# Tuning a minibinder against a CoA-binding protein

The target is a CoA-binding protein from the Terrabacteria group, possibly just one domain of it. The site combines hydrophobic strands with neighbouring helices and loops, several of which carry charged residues.

Target sequence: MTRTLSRDFTALFAPRSVAVIGASNDHRKYGNWLSAQALRMTGERQVHLVNKRGESVLGQVPLRSLSDLNEAIDLAVITVPVNAFEDAVDDALAAGAGAIVGVTAGFAELGPDGKAIQDRLVRKIRDAGAMLLGPNCLGISDSTTQLTLASNPLPAGRVS

Starting binder, 64 residues: MNLFDVPGRLIVIFETFDSILVVLAIDGDRVRVRRAPKGREEEVEERVFNAFRDGDAAMDFIYR

The predicted pose of the binder on its target:
Amino acid sequence: MTRTLSRDFTALFAPRSVAVIGASNDHRKYGNWLSAQALRMTGERQVHLVNKRGESVLGQVPLRSLSDLNEAIDLAVITVPVNAFEDAVDDALAAGAGAIVGVTAGFAELGPDGKAIQDRLVRKIRDAGAMLLGPNCLGISDSTTQLTLASNPLPAGRVS
Amino acid sequence: MNLFDVPGRLIVIFETFDSILVVLAIDGDRVRVRRAPKGREEEVEERVFNAFRDGDAAMDFIYR
């Protein structure tokens, strides 16, 4: 198996399928806002909401795990609590994710112990042939493709 | 050099170790990665990578 030999950015900038891991009905959580944004994109790409408790999210029945899919995903956006982050990474990698956007905070920005955990997770993801952006990420936004999975609006950038 | 005034379409902004902000933008088959200390965003360091072949090198730059 060699799909990891050419680690590329396609899963990040042009995903055909996106999973929101940590989807939630709790309006105070990023998982609620990110799920709402992802559902706006279902006409553009496949969207999967994941909630390991199986609770309905915004009127949708979520997957409990990406292992319930019969297909690979391109992009996973992870917003679970810090203590569940590695399990979510493992789920995304097992589903073939080429890119992971980690919204979850509580790693390197808190000091050396958090950095050590973050470095280990970065190595795990790279060894699997995927990219990590984050953790502690604001999300992902691409004004050209209307891809907007961010906890806050991001600058649009400059089109050349 | 401004951290956010990057040619191409902006994809991602995030904060890494030691309060470093990272911005990624794509322009055709090129990915521009800019790094700057939070609060000192004028101290931008930029590298350009091929979007299809240079993923490992880009990750090295992002997390160094």
């Amino acid at each position: 198996m060699t799909r990891t030999l050419s680690r590329d950015f396609t899963a990040l900038f042009a995903p055909r399928s996106v999973a929101v891991i940590g989807a939630s009905n709790d309006h105070r959580k990023y998982g609620n806002w990110l799920s709402a944004q992802a559902l706006r994109m279902t006409g553009e790409r496949q969207v999967h909401l994941v909630n390991k408790r199986g609770e309905s999210v915004l009127g949708q029945v979520p997957l409990r795990s990406l292992s319930d899919l019969n297909e690979a995903i391109d992009l996973a956006v992870i917003t679970v609590p810090v203590n569940a982050f590695e399990d979510a990474v493992d789920d995304a990698l097992a589903a073939g994710a080429g890119a992971i956007v980690g919204v979850t905070a509580g790693f390197a920005e808190l000091g050396p112990d958090g950095k050590a955990i973050q470095d280990r997770l970065v190595r795990k993801i790279r060894d699997a042939g995927a990219m990590l952006l984050g953790p502690n990420c604001l999300g992902i936004s691409d004004s050209t493709t209307q891809l907007t999975l961010a906890s806050n609006p991001l600058p649009a950038g400059r089109v050349s | 050099m401004n951290l956010f005034d990057v040619p191409g379409r902006l994809i991602v902004i995030f904060e890494t170790f030691d309060s470093i902000l990272v911005v990624l933008a794509i322009d055709g088959d090129r990915v521009r990665v800019r790094r700057a200390p939070k609060g000192r965003e004028e101290e931008v360091e930029e590298r350009v990578f091929n979007a299809f072949r240079d993923g490992d090198a880009a990750m090295d730059f992002i997390y160094r």

All structures and effects on binding described here come from a prediction model, not from laboratory measurements. Each candidate is built on, and compared with, the best design so far, called the working design.

## The first strand and the helix

Changing binder phenylalanine 14 to valine is predicted to be tolerated, with about the same result. Both side chains rest against the target's Leu133 and Cys137, so the aromatic ring seems dispensable. With no gain, Phe14 stays.

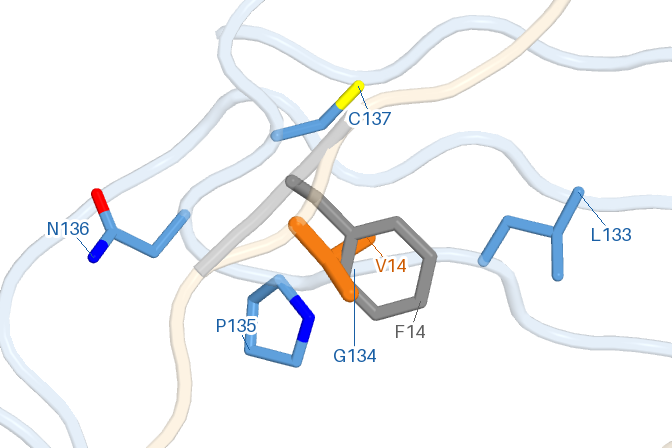
Phenylalanine 14 to valine near target Leu133 and Cys137, with the old side chain gray, the new one orange and target residues blue. Only one of the repeated predictions is pictured each time, with dashes for its possible hydrogen bonds; the text goes by what most predictions agree on, which may be fewer bonds.

The next candidate combines isoleucine 11 to leucine, alanine 51 to tyrosine, methionine 59 to tryptophan and tyrosine 63 to isoleucine. It comes out far behind in the prediction, with no reliable binding arrangement. Isoleucine cannot reproduce Tyr63's hydrogen bonds to the backbone of target Leu132 and Gly134, and tryptophan might crowd Met59's place beside target Met131. No single substitution can be blamed.

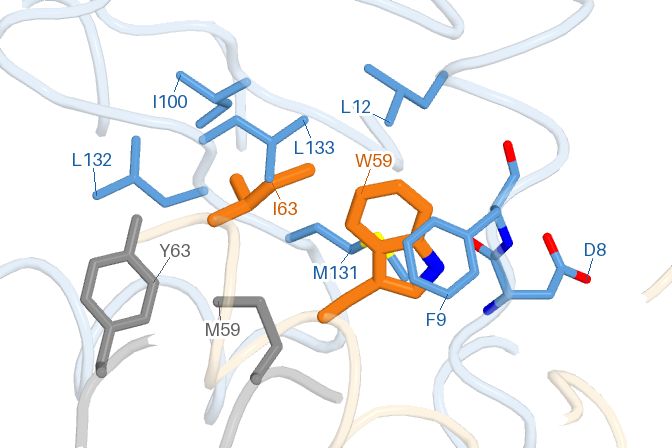
Methionine 59 to tryptophan and tyrosine 63 to isoleucine, overlaid on the earlier pose near target Met131 and Leu132.

Alanine 58 to tyrosine, in the binder's helix, gives a far better predicted binder. Alanine touches only target Phe9, whereas tyrosine also reaches Met131 and hydrogen-bonds to the Leu132 backbone. The ring probably fills spare hydrophobic space while its hydroxyl anchors it. Tyr58 joins the working design.

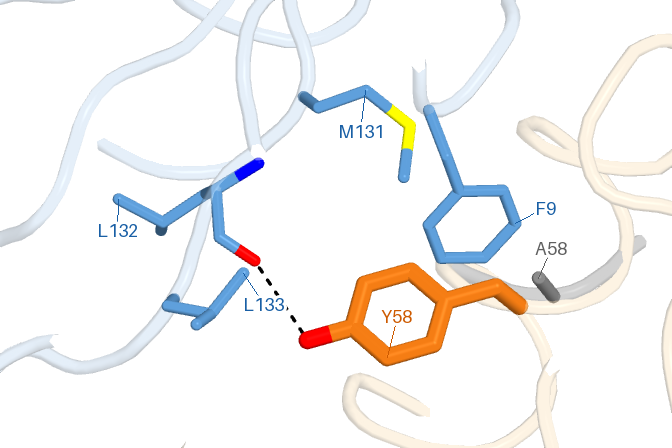
Alanine 58 to tyrosine beside target Phe9, Met131 and Leu132.

Alanine 51 to isoleucine is expected to hurt greatly, and the complex becomes uncertain. This binder loop residue makes a backbone hydrogen bond with target Phe9. A branched side chain might disturb it in this setting, but the contacts do not establish a cause.

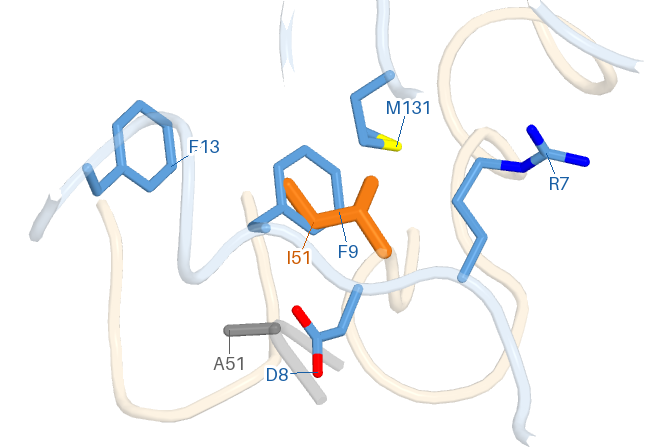
Alanine 51 to isoleucine, overlaid on the earlier pose near target Phe9 and Phe13.

Isoleucine 13 to tyrosine is predicted to be very damaging, leaving no dependable pose. Ile13, in the binder's first strand, pairs backbone to backbone with target Leu138 and nestles against it. A longer, polar-tipped ring may not fit there.

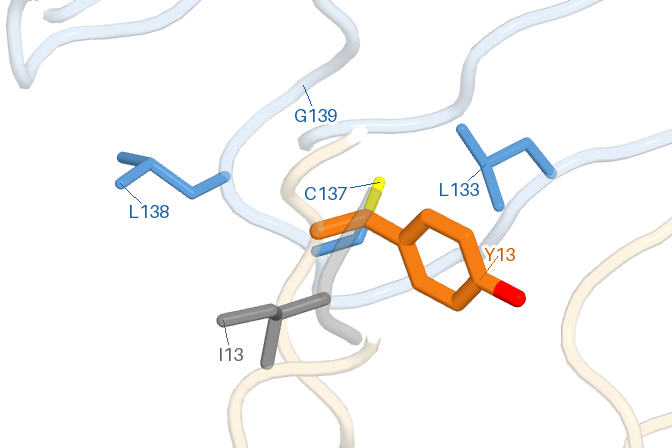
Isoleucine 13 to tyrosine near target Leu138 and Gly139.

Together, isoleucine 11 to phenylalanine, valine 12 to lysine, glutamate 15 to glycine and tyrosine 63 to phenylalanine make a much poorer predicted binder that the model cannot place with confidence. Lysine brings charge to where Val12 meets target Leu133 and Ile140. Glycine may loosen the strand at target Asn136, and Phe63 lacks the hydrogen-bonding hydroxyl. Any of these could contribute.

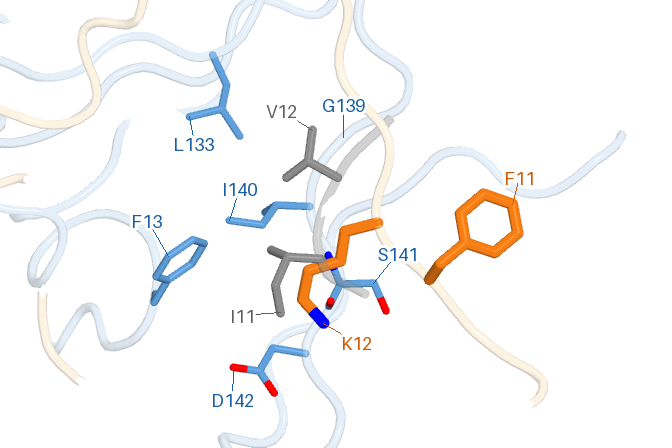
Isoleucine 11 to phenylalanine and valine 12 to lysine, overlaid on the earlier pose near target Phe13, Leu133 and Ile140.

## The helix and the loop before it

Aspartate 60 to alanine comes out far behind in the prediction, without a trustworthy complex. The substitution removes the binder's salt bridge to target Arg126, suggesting that this charge pair helps seat the helix.

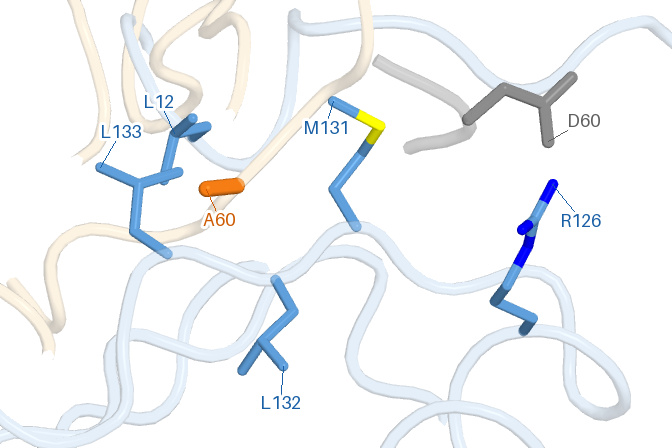
Aspartate 60 to alanine, overlaid on the earlier pose near target Arg126.

Tyrosine 58 to tryptophan is expected to hurt a great deal. The larger ring keeps contact with target Phe9 and Met131 and adds Leu133, but the hydrogen bond to Leu132 disappears. Extra hydrophobic surface apparently cannot replace tyrosine's shape and hydroxyl.

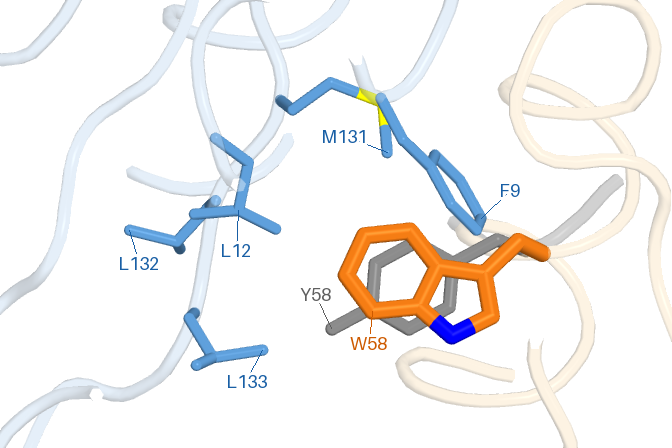
Tyrosine 58 to tryptophan among target Phe9, Met131, Leu132 and Leu133.

Aspartate 54 to leucine yields a far poorer predicted binder with an unresolved pose. Binder Asp54 only grazes target Arg7 and Phe9, so contacts do not explain the loss. Aspartate often stabilizes the start of a helix, which could be its role here.

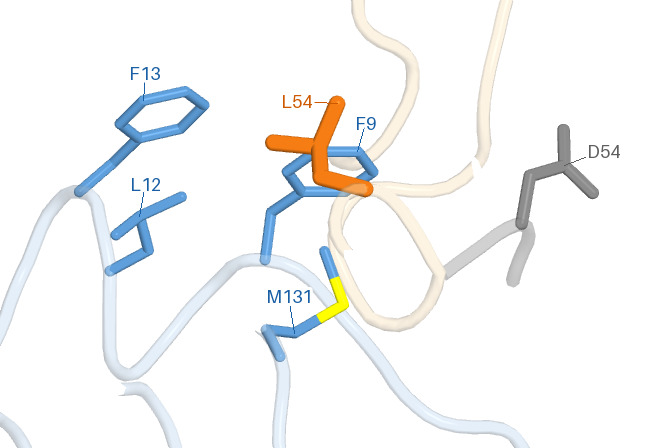
Aspartate 54 to leucine, overlaid on the earlier pose near target Phe9.

Phenylalanine 52 to tyrosine is predicted to be severely damaging, and no convincing complex emerges. Binder Phe52 merely brushes target Asp8 and Thr10, so the interface offers no clear reason why an added hydroxyl matters so much.

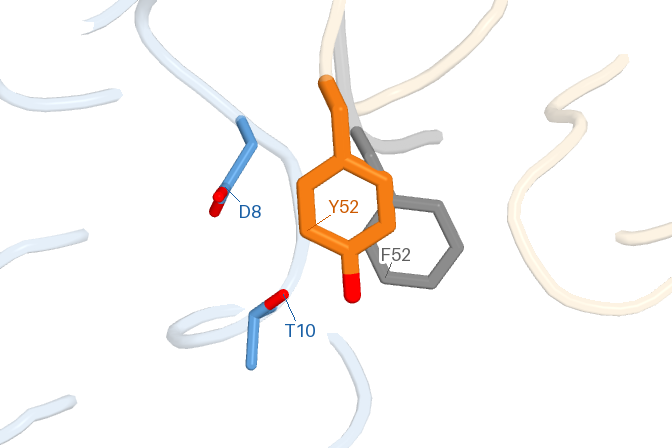
Phenylalanine 52 to tyrosine, overlaid on the earlier pose beside target Asp8 and Thr10.

Tyrosine 58 to lysine also falls far behind in the prediction, with the binder's placement in doubt. A flexible, charged chain is probably a poor replacement for a ring lying against target Phe9 and Met131. The working design still differs from the start only by Tyr58.

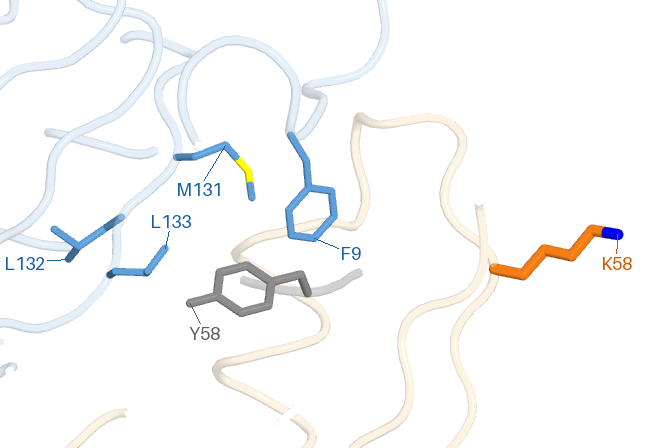
Tyrosine 58 to lysine, overlaid on the earlier pose near target Phe9, Met131 and Leu132.

## The strands and their adjoining loops

A candidate with leucine 10 to isoleucine, glutamate 15 to asparagine, isoleucine 26 to lysine and alanine 51 to isoleucine is predicted to be advantageous. Where binder Leu10 hardly meets the target, Ile10 lies along Leu154 through Gly157 and makes a backbone hydrogen bond with Ala156. Lys26 keeps contact with target Phe13 and adds a salt bridge to Asp142. Ile51 retains the Phe9 backbone bond and rests on Phe9 and Phe13, while Asn15 loses the bond to target Asn136.

Credit cannot be divided, and all four substitutions enter the working design. Ile51 fares badly on its own, so its effect seems to depend on the other changes.

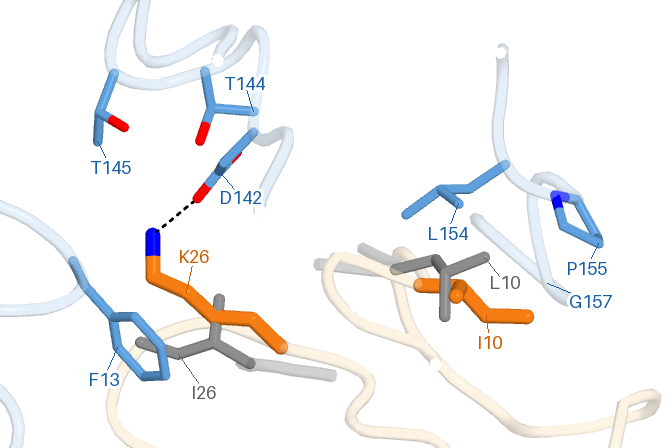
Leucine 10 to isoleucine and isoleucine 26 to lysine near target Phe13, Asp142, Leu154 and Pro155.

Combining isoleucine 10 to valine, valine 12 to tryptophan, phenylalanine 17 to glutamine and tyrosine 58 to valine is expected to hurt badly. Val10 gives up target Leu154 and Gly157, Trp12 trades Ile140 for Cys137, and Gln17 loses Ala108. Val58 touches only Phe9 and forfeits the Leu132 hydrogen bond. The damage may be spread over several sites.

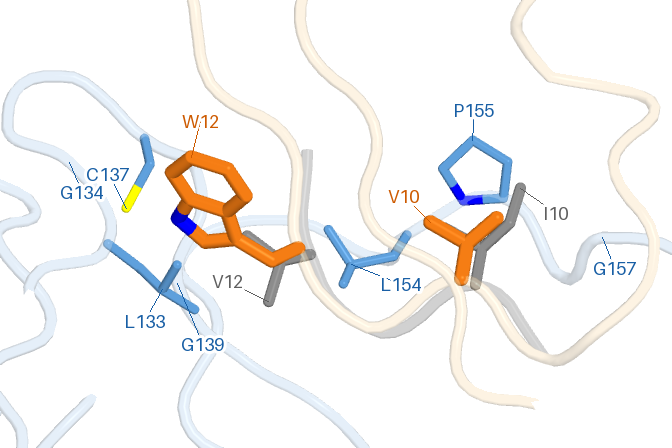
Isoleucine 10 to valine and valine 12 to tryptophan near target Leu133, Cys137 and Pro155.

Asparagine 15 to glutamate, a return to the starting residue, comes out ahead in the prediction. Asn15 only skims the target, whereas Glu15 forms a backbone hydrogen bond with Asn136. Nearby, binder Phe17 leaves target Ala108 and gains Phe107, Ile117 and Gln118. Because the bond uses backbone atoms, glutamate probably helps indirectly, by positioning the strand's end. The working design takes Glu15.

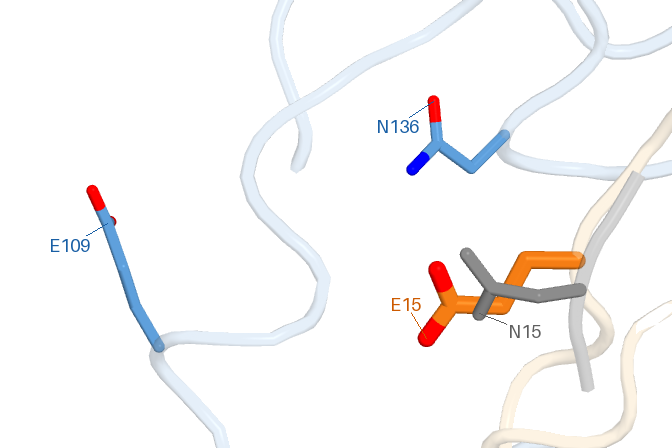
Asparagine 15 to glutamate beside target Glu109 and Asn136.

Aspartate 5 to asparagine, proline 7 to threonine, glutamate 15 to leucine and aspartate 18 to asparagine together give a much poorer predicted binder, with no credible pose. The binder loses Asp5's salt bridge to target Arg158, Pro7's ring against that arginine, and Asp18's charge beside target Lys115. Weaker charge matching is a plausible cause, though Leu15 could also unsettle the strand.

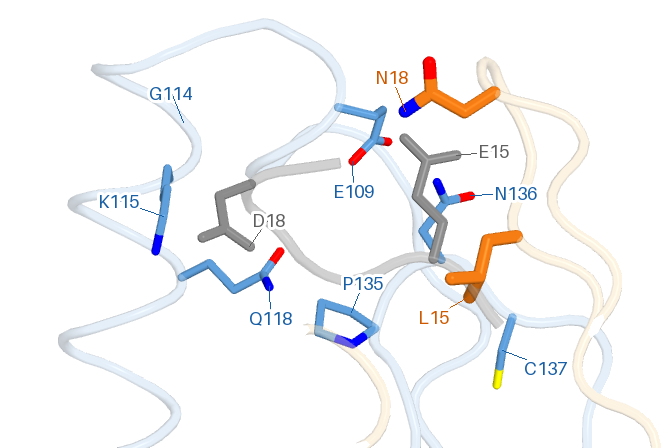
Glutamate 15 to leucine and aspartate 18 to asparagine near target Lys115 and Asn136.

Proline 7 to leucine, threonine 16 to valine, phenylalanine 17 to methionine and aspartate 56 to glutamine are jointly predicted to be damaging. Met17 loses the hydrophobic pocket that Phe17 occupies, lined by target Phe85, Phe107, Ile117 and Leu121. Gln56 drops the salt bridge to target Arg7, Leu7 scarcely reaches Arg158, and position 16 remains marginal. The pocket and salt bridge are likely contributors, but neither is tested alone.

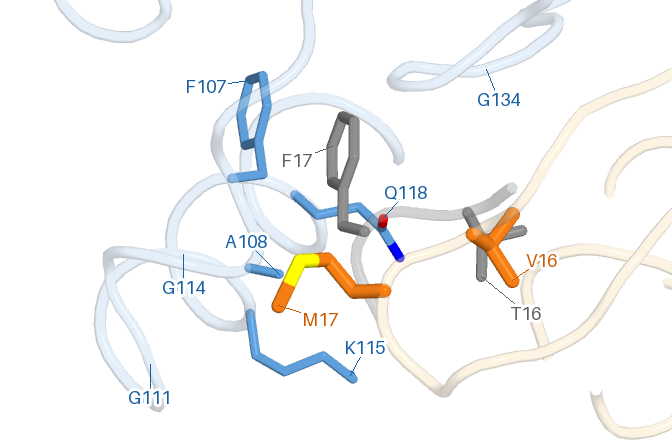
Phenylalanine 17 to methionine and threonine 16 to valine near target Phe107, Lys115 and Gln118.

## The interface as a whole

The best design carries leucine 10 to isoleucine, isoleucine 26 to lysine, alanine 51 to isoleucine and alanine 58 to tyrosine. It is a far better predicted binder than the start, with a confidently modelled interface.

Final sequence: MNLFDVPGRIIVIFETFDSILVVLAKDGDRVRVRRAPKGREEEVEERVFNIFRDGDAYMDFIYR

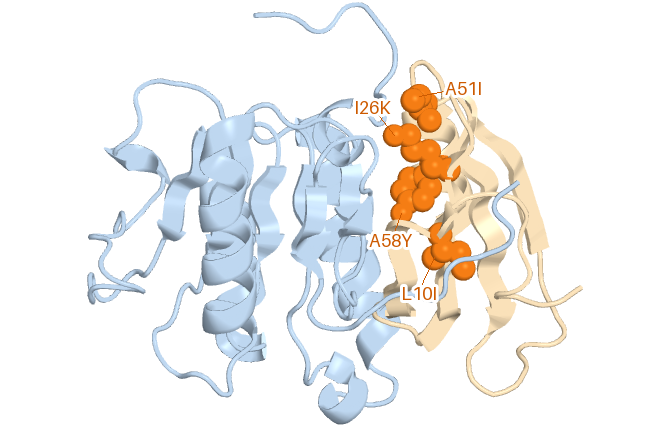
The final complex, with the target pale blue, the binder pale orange and side chains that differ from the start as orange spheres.

The predictions favor a binder strand that pairs with target Asn136, Leu138, Ser141 and Ala156, using branched hydrophobic residues at binder positions 10 to 13 and glutamate at 15. Position 14 accepts either phenylalanine or valine. The clearest single gain is tyrosine at 58, which pairs hydrophobic packing with a hydrogen bond to the target's Leu132 backbone. Binder Phe17, Met59 and Tyr63 also supply packing, though none is tested alone.

Around this core, the models favor complementary charge: binder Asp60 for target Arg126 and, less certainly, Asp5 for Arg158, Asp56 for Arg7 and Lys26 for Asp142. They argue against tyrosine at 13, tryptophan or lysine at 58, isoleucine at 51 without its accompanying substitutions, and treating Phe52 or Asp54 as free to change just because they make little contact.